# A nanobody against an insect CaMKII-like fragment

The starting design was a 114-residue nanobody that laid all three CDR loops against part of a calcium/calmodulin-dependent protein kinase II alpha chain-like protein from Endopterygota. Every structure here was modelled, so each effect on binding should be read as a prediction.

Target: MAVPMACTRFSDNYDLKEELGKGAFSVVRRCVQKSTGLEFAAKIINTKKLSARDFQKLEREARICRKLQHPNIVRLHDSIQEENFHYLVFDW

Starting binder: QVQLVESGGGLVQVGGSLRLSCVVSGSIIYPGTMGWYRQAPGKRREMVADIFFDGDTDYAGSVKGRFTISRDNAKKTSYLQMNNVKPEDTGVYYCRLDFLFDYWGQGTQVTVSS

Here is the predicted structure of the unmutated complex.
Amino acid sequence: MAVPMACTRFSDNYDLKEELGKGAFSVVRRCVQKSTGLEFAAKIINTKKLSARDFQKLEREARICRKLQHPNIVRLHDSIQEENFHYLVFDW
Amino acid sequence: QVQLVESGGGLVQVGGSLRLSCVVSGSIIYPGTMGWYRQAPGKRREMVADIFFDGDTDYAGSVKGRFTISRDNAKKTSYLQMNNVKPEDTGVYYCRLDFLFDYWGQGTQVTVSS
């Protein structure tokens, strides 16, 4: 019954906290990186409910955000794709 | 707080042109997708155009070739250029920013008259 793939990579590295708000296809929760204690915003997307178009938009958003480094632009810290969810972790 | 402020709506004759603008408040630049949506009376709000932070675009079939979306990331502004407008383009046009949270403007009325 218990298989290593049932444990999520996100929950291995981050603790989810309170909901901060909602996006069009996502819930945003505060999270704490276990290794550092640093706080982030986790955008949590249920990928089973996305259309193909919305999934492509998600992937493009993540790709764009990964390349950005600017003091006034919100920085993407981590991007974790799992079977049913995708987590985008942003500096807050 | 993030606020989206639309401008440029109004009355336009069939075949005419109108330009809508949307400014995102504050100093923070959100690298999300900006878009324009519209809603006619008795209808669901529908996508008109989206533009990614890198400038890539997507349009509803009903507006392709007539409408153009653009953005100025430094000004945190998106624009919708509406050309060759038709009566079915009448409605309330909403600016959208989709990033961490889903932000919507209050809408601006566009009325196409003959």

Residues are numbered sequentially along each chain, without an antibody numbering scheme. CDR1 lay along the target's N72–V74 loop. CDR2 covered a target helix, setting aspartates against R53, K57 and R60 and phenylalanines around I64. CDR3 reached across the target's strands, from F90 to G21.

Each step made one or two swaps in the parent, the best design so far. Only a variant predicted to bind better was carried forward.

## CDR1 and the CDR2 contact with the helix

Step 1 made I29R. The binder's I29 had packed against target N72 and I73 and made backbone hydrogen bonds with N72 and V74. The predicted change in binding was a decrease. The variant had no reliable pose, so the cause was uncertain, though a charged side chain may have fitted poorly where isoleucine had lain.

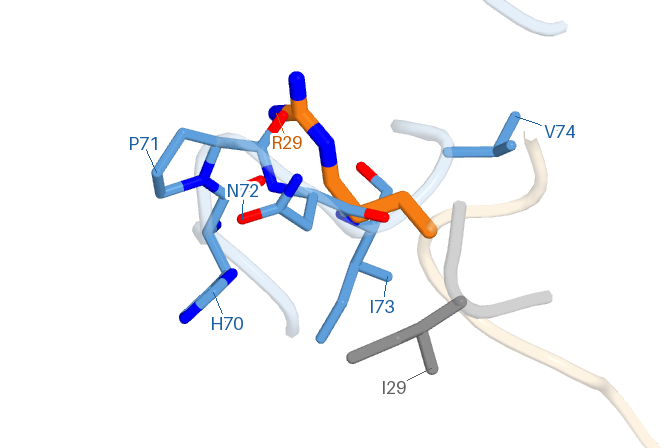
I29R near target N72, I73 and V74, overlaid on the parent's pose, with the old side chain gray, the new one orange and target residues blue. Only one of the repeated predictions is pictured each time, with dashes for its possible hydrogen bonds; the text follows the consensus of the predictions, so the two can differ.

Step 2 combined D50Y and F53L. The binder's D50 had formed salt bridges with target R53 and K57, while F53 had covered I64, L68 and I73. The modelled hold on the target loosened. Y50 merely rested on K57, L53 no longer reached I64, and binder I29 lost its backbone bonds. Lost charge pairing or reduced hydrophobic cover could have been responsible.

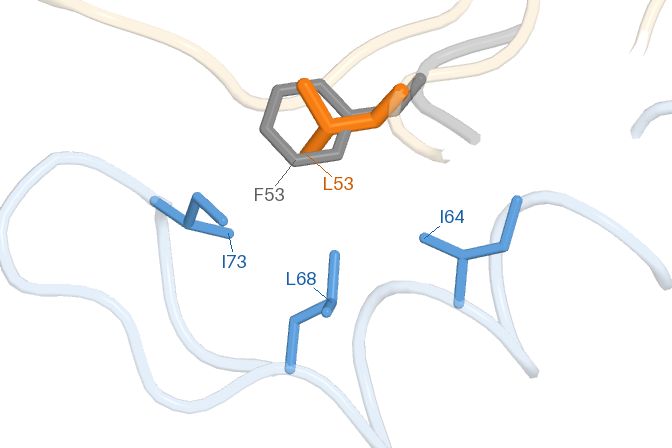
F53L with target I64, L68 and I73.

Step 3 made D54N, at a residue that had paired with target R60 and leaned on I64. The predicted affinity roughly equalled the parent's, and the parent stayed. N54 kept the I64 contact without the salt bridge, suggesting that this charge pair contributed little.

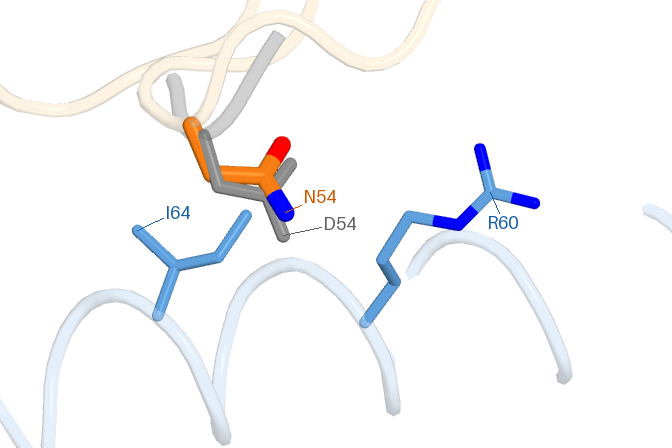
D54N with target R60 and I64.

Step 4 paired F53R with R96M. The binder's F53 had sat on target I64, L68 and I73, whereas R96 had only grazed A24. The prediction was a large setback, with no dependable placement of the binder. Putting a charge on three aliphatic side chains was a plausible cause, but R96M could have contributed.

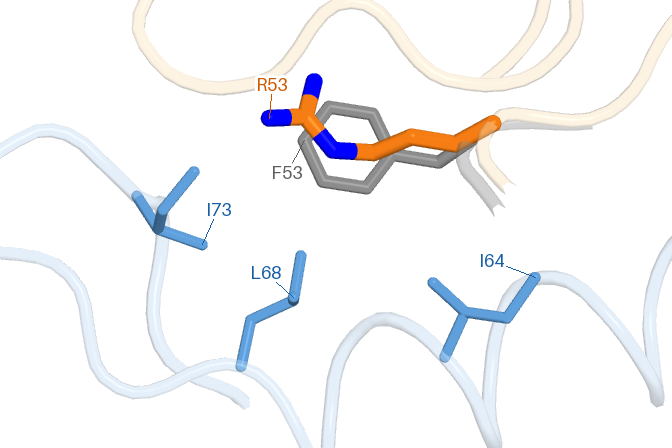
F53R with target I64, L68 and I73.

Step 5 joined Y30R to F53L, replacing the binder's rings on target V74 and on the I64, L68 and I73 patch. Modelled binding came out far weaker than the parent's, and the pose was unresolved. F53L had been compatible with a defined pose in step 2, which cast some suspicion on Y30R or on losing both rings together.

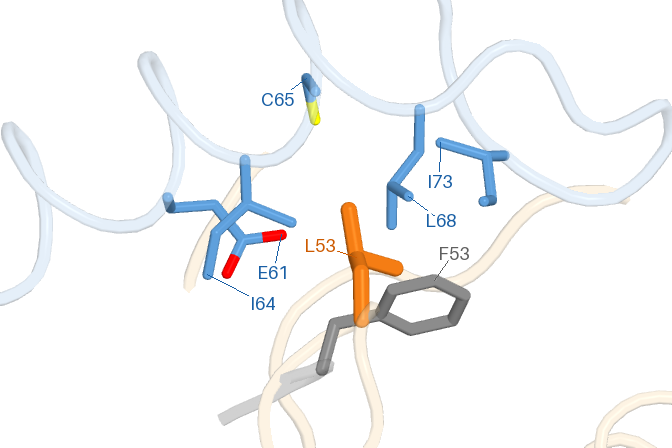
F53L with target E61, I64, C65, L68 and I73.

## CDR3 on the strands and CDR1 on the loop

Step 6 made R96M and D102Y. The binder's R96 had brushed target A24, and D102 had lain on G23 and A24 while bonding backbone to backbone with K22. Computed binding decreased. M96 made no lasting contact, and Y102 kept the packing but lost the hydrogen bond. Binder D98 gained a salt bridge to target K43, while F52 left I64. A bulky ring may have displaced the backbone, though the swaps were not separated.

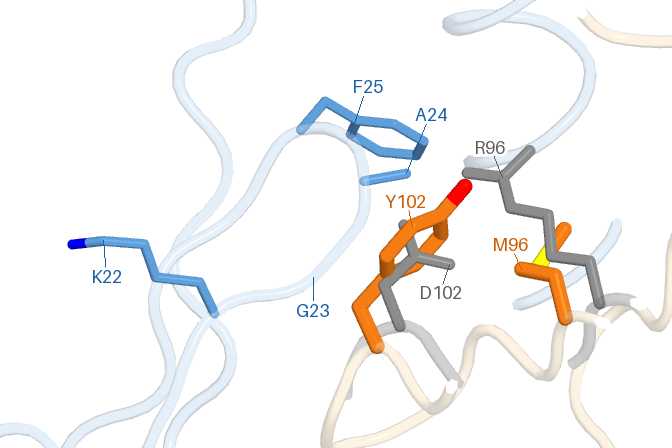
D102Y and R96M with target K22, G23, A24 and F25.

Step 7 combined I29P and D98G. The binder's I29 had hydrogen-bonded to the backbone of target N72 and V74, while D98 had lightly touched A24, F25, K43 and E61. The predicted grip loosened sharply, and no trustworthy pose emerged. Proline lacks a backbone NH and glycine adds flexibility, so either could have unsettled its loop.

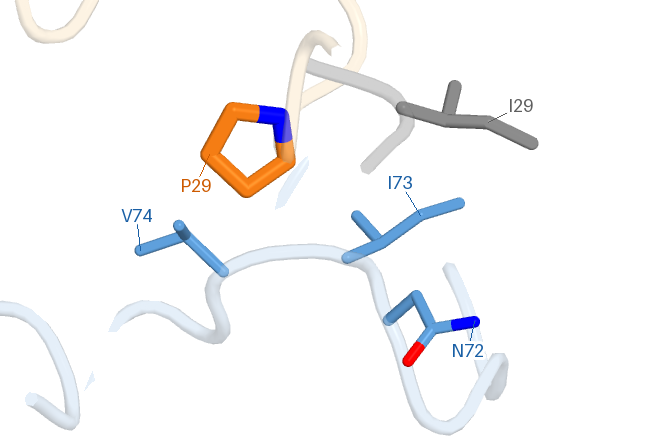
I29P with target N72, I73 and V74.

Step 8 made F101H, changing the ring that had rested on target L20, G21 and V28. The expected affinity trailed the parent's. The model could not place the variant with confidence, but this nonpolar surface probably suited phenylalanine better than the smaller, more polar histidine.

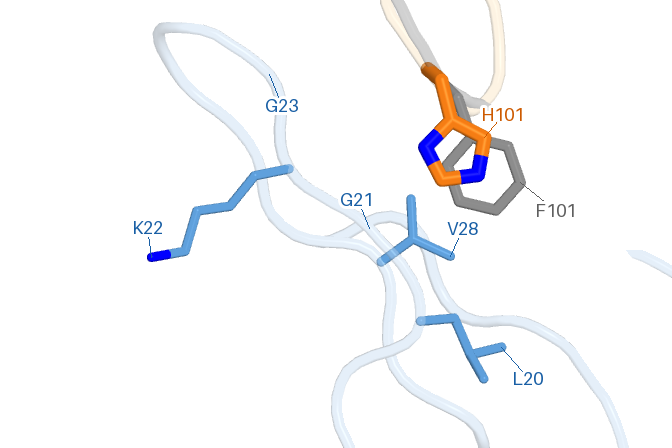
F101H with target L20, G21, K22, G23 and V28.

Step 9 paired P31F with F101D. The binder's P31 had nestled among target C65, L68 and I73, and F101 had covered L20, G21 and V28. This was a predicted setback, again without a settled pose. Aspartate's poor match to a nonpolar surface would fit step 8, although phenylalanine might also have crowded the proline's site.

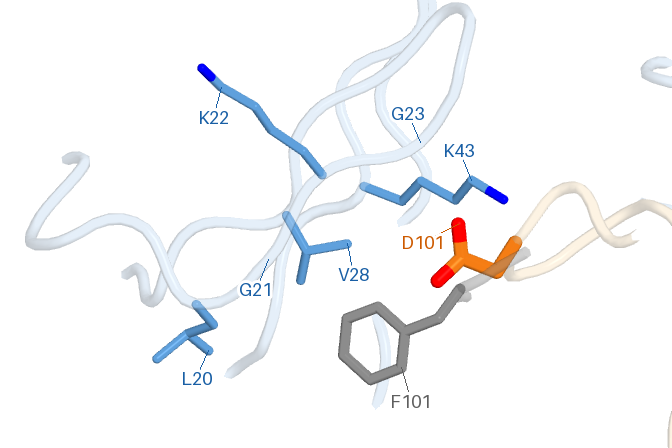
F101D with target L20, G21, K22, G23, V28 and K43.

## The charged rim of the helix

Step 10 made I28S and D54Y. The binder's I28 had skimmed target N72 and V74, and D54 had contacted R60 and I64. Binding was predicted to be weaker than the parent's. S28 remained peripheral, while Y54 spread over R60, E61 and I64. Nearby, binder D50 lost target R53, F52 lost I64 and F53 lost I73. The tyrosine may have made room at its neighbours' expense, though I28S could not be excluded.

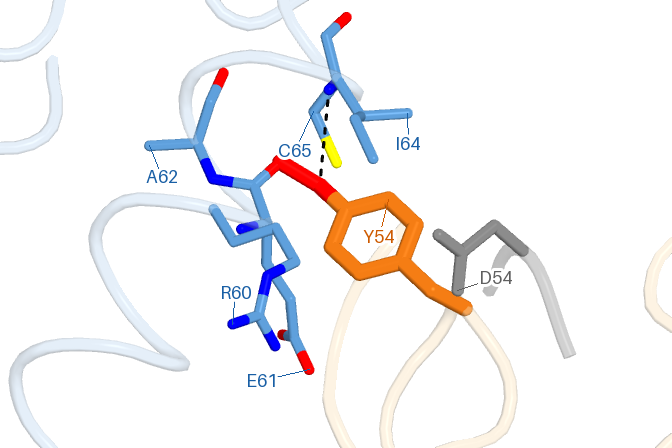
D54Y with target R60, E61, A62, I64 and C65.

Step 11 made D54R, reversing the charge that had faced target R60 beside I64. Predicted binding fell, and the pose was uncertain. Since neutral asparagine had been tolerated, the lost salt bridge was an unlikely explanation. Arginine's bulk, or repulsion from R60, was more plausible.

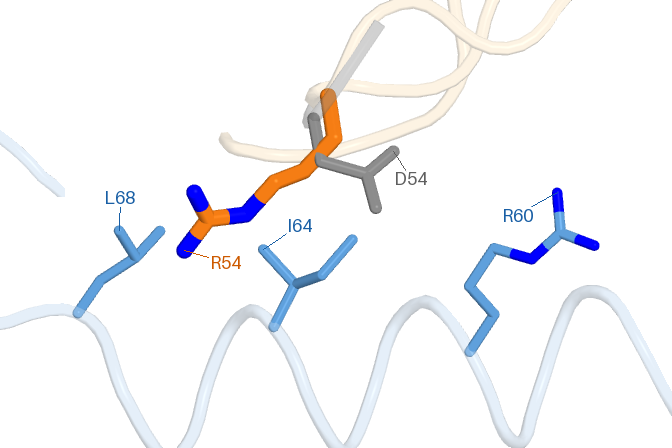
D54R with target R60, I64 and L68.

Step 12 combined D58E and D98Y. The binder's D58 had paired with target R53, and D98 had sat at the fringe of A24, F25, K43 and E61. The computed hold slackened, leaving no credible pose. Glutamate preserved the charge, which made the bulky tyrosine the more natural suspect, but neither swap was tested alone.

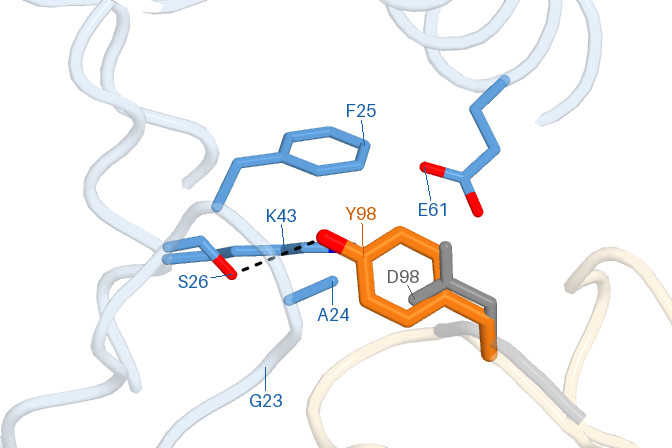
D98Y with target G23, A24, F25, S26, K43 and E61.

Step 13 joined G32N to D54N. The binder's G32 had made no consistent target contact, while D54 had engaged R60 and I64. The predicted affinity exceeded the parent's, and this variant became the new parent. N54 kept only I64, and N32 itself still had no stable contact. Its CDR1 neighbours shifted, however: I29 traded target N72 and I73 for packing on V74, Y30 reached W92, and P31 reached F90. Because D54N alone had been neutral, G32N probably supplied the gain, at least alongside N54, perhaps by reshaping the loop.

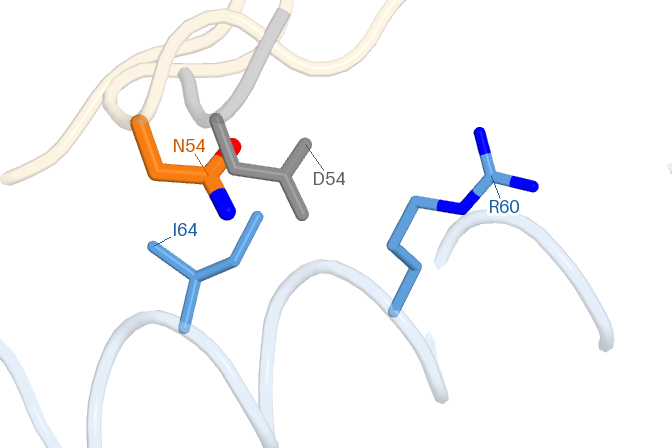
D54N with target R60 and I64.

## The aromatic contacts and their neighbours

Step 14 made F52T. In the new parent, F52 had stretched across target K57, R60, E61 and I64. The prediction was a major setback, with no convincing pose. Long charged side chains offer nonpolar stems for a ring to lie on, and threonine was probably too small to cover them.

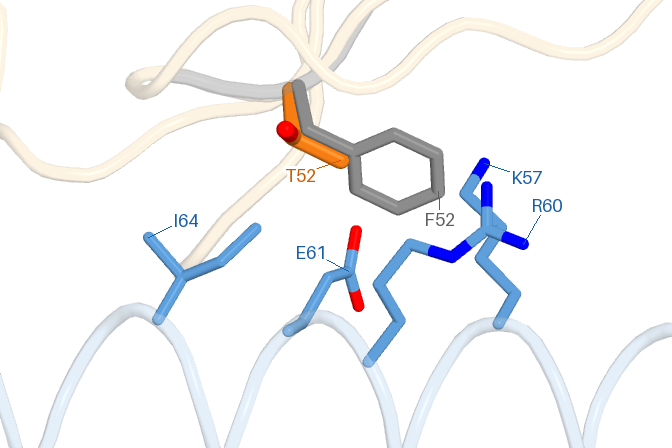
F52T, overlaid on the parent's pose, with target K57, R60, E61 and I64.

Step 15 paired Y30K with D58F. The binder's Y30 had packed against target V74, F90 and W92, and D58 had formed a salt bridge with R53. Modelled binding came out weaker than the parent's. K30 touched I73 and bonded to the V74 backbone, while binder I29 lost that bond and P31 left F90. F58 lay against R53 without a charge pair. Losing either the aromatic packing or the salt bridge could have explained the decline.

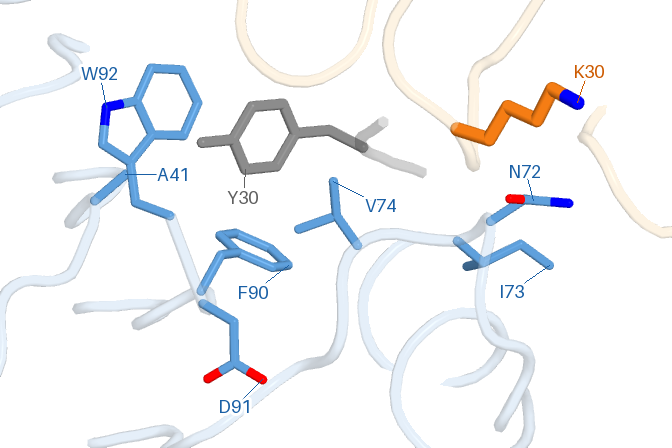
Y30K with target A41, N72, I73, V74, F90, D91 and W92.

Step 16 combined F52Q and D102W. The binder's F52 had spanned target K57, R60, E61 and I64, and D102 had rested on G23. Computed binding dropped steeply, and the binder could not be reliably positioned. Removing the F52 ring echoed step 14 and adding bulk at 102 echoed step 6, so both may have contributed.

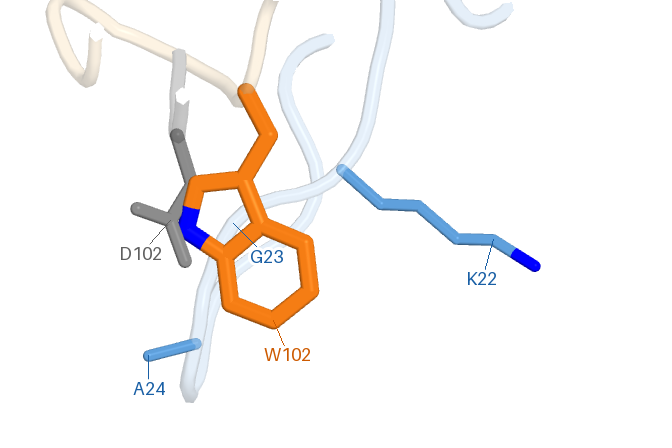
D102W with target K22, G23 and A24.

Step 17 made Y30A, trimming the side chain that had contacted target V74, F90 and W92. The predicted hold loosened. A30 scarcely reached I73 and V74, while binder P31 lost target F90 and F99 lost its packing on K43. The ring appeared to support neighbouring contacts as well as its own, consistent with the arginine and lysine variants.

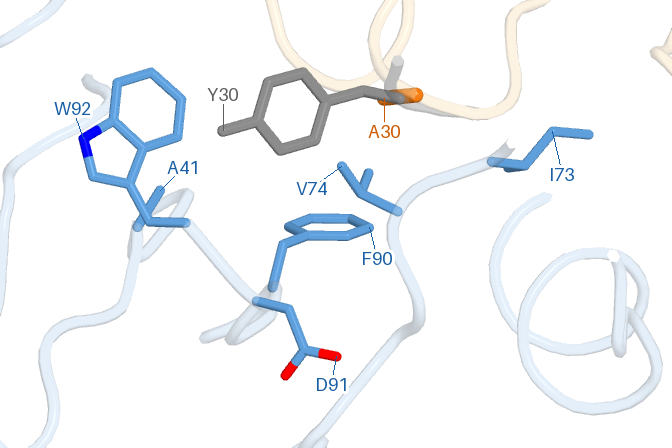
Y30A with target A41, I73, V74, F90, D91 and W92.

Step 18 made I29R. In this parent, I29 had packed on target V74 and hydrogen-bonded to its backbone. The expected affinity surpassed the parent's, and the swap was kept. R29 retained only the backbone bond, so the contacts did not explain the gain. The same swap had been unfavourable in step 1, when I29 still packed on N72 and I73. The rearrangement in step 13 may have freed this position for a charged residue.

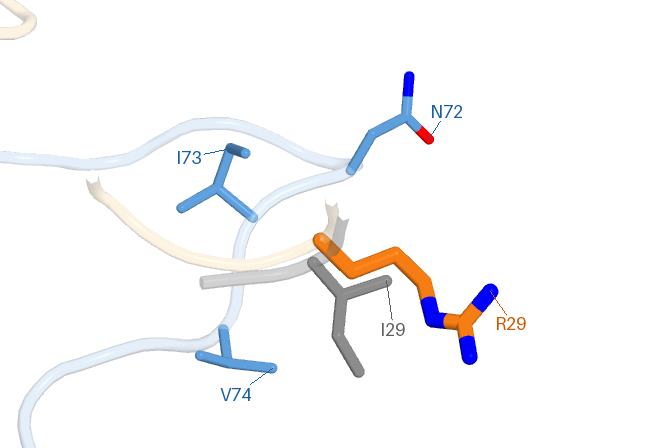
I29R with target N72, I73 and V74.

## The whole interface

The best design carried I29R, G32N and D54N. It was predicted to bind far better than the start, with moderate confidence in the modelled interface.

Final binder: QVQLVESGGGLVQVGGSLRLSCVVSGSIRYPNTMGWYRQAPGKRREMVADIFFNGDTDYAGSVKGRFTISRDNAKKTSYLQMNNVKPEDTGVYYCRLDFLFDYWGQGTQVTVSS

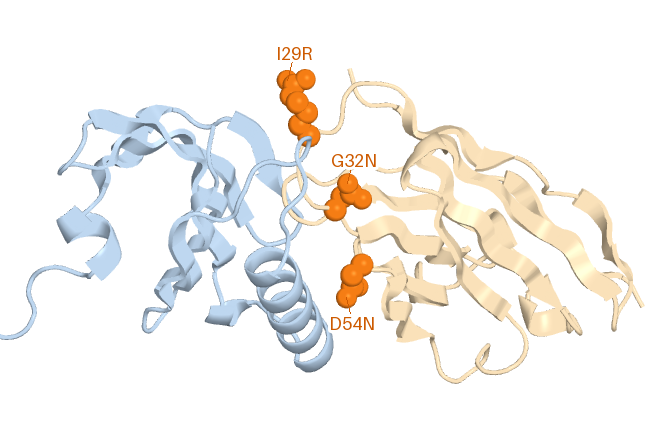
The final complex, with the target pale blue, the binder pale orange and side chains that differ from the start as orange spheres.

The predictions favoured aromatic binder residues at three sites: Y30 by target V74, F52 across the helix from K57 to I64, and F101 on G21 and V28. Single swaps to smaller or more polar residues lowered predicted binding at each. Hydrophobic F53 by target L68 and I73, and compact P31 among C65, L68, I73 and F90, also seemed worth keeping, though they were changed only in paired swaps. Binder F99 and L100 packed on target K43 and F90 but were never varied.

Around this core, the models retained aspartates at binder positions 50 and 58, facing target K57 and R53, and backbone bonds from positions 29, 99 and 102. Position 54 needed no charge, but arginine there was disfavoured, as were variants with bulky rings at 54, 98 or 102 or proline at 29. In CDR1, the predictions favoured asparagine at 32 together with N54, and favoured arginine at 29 only once those two were in place.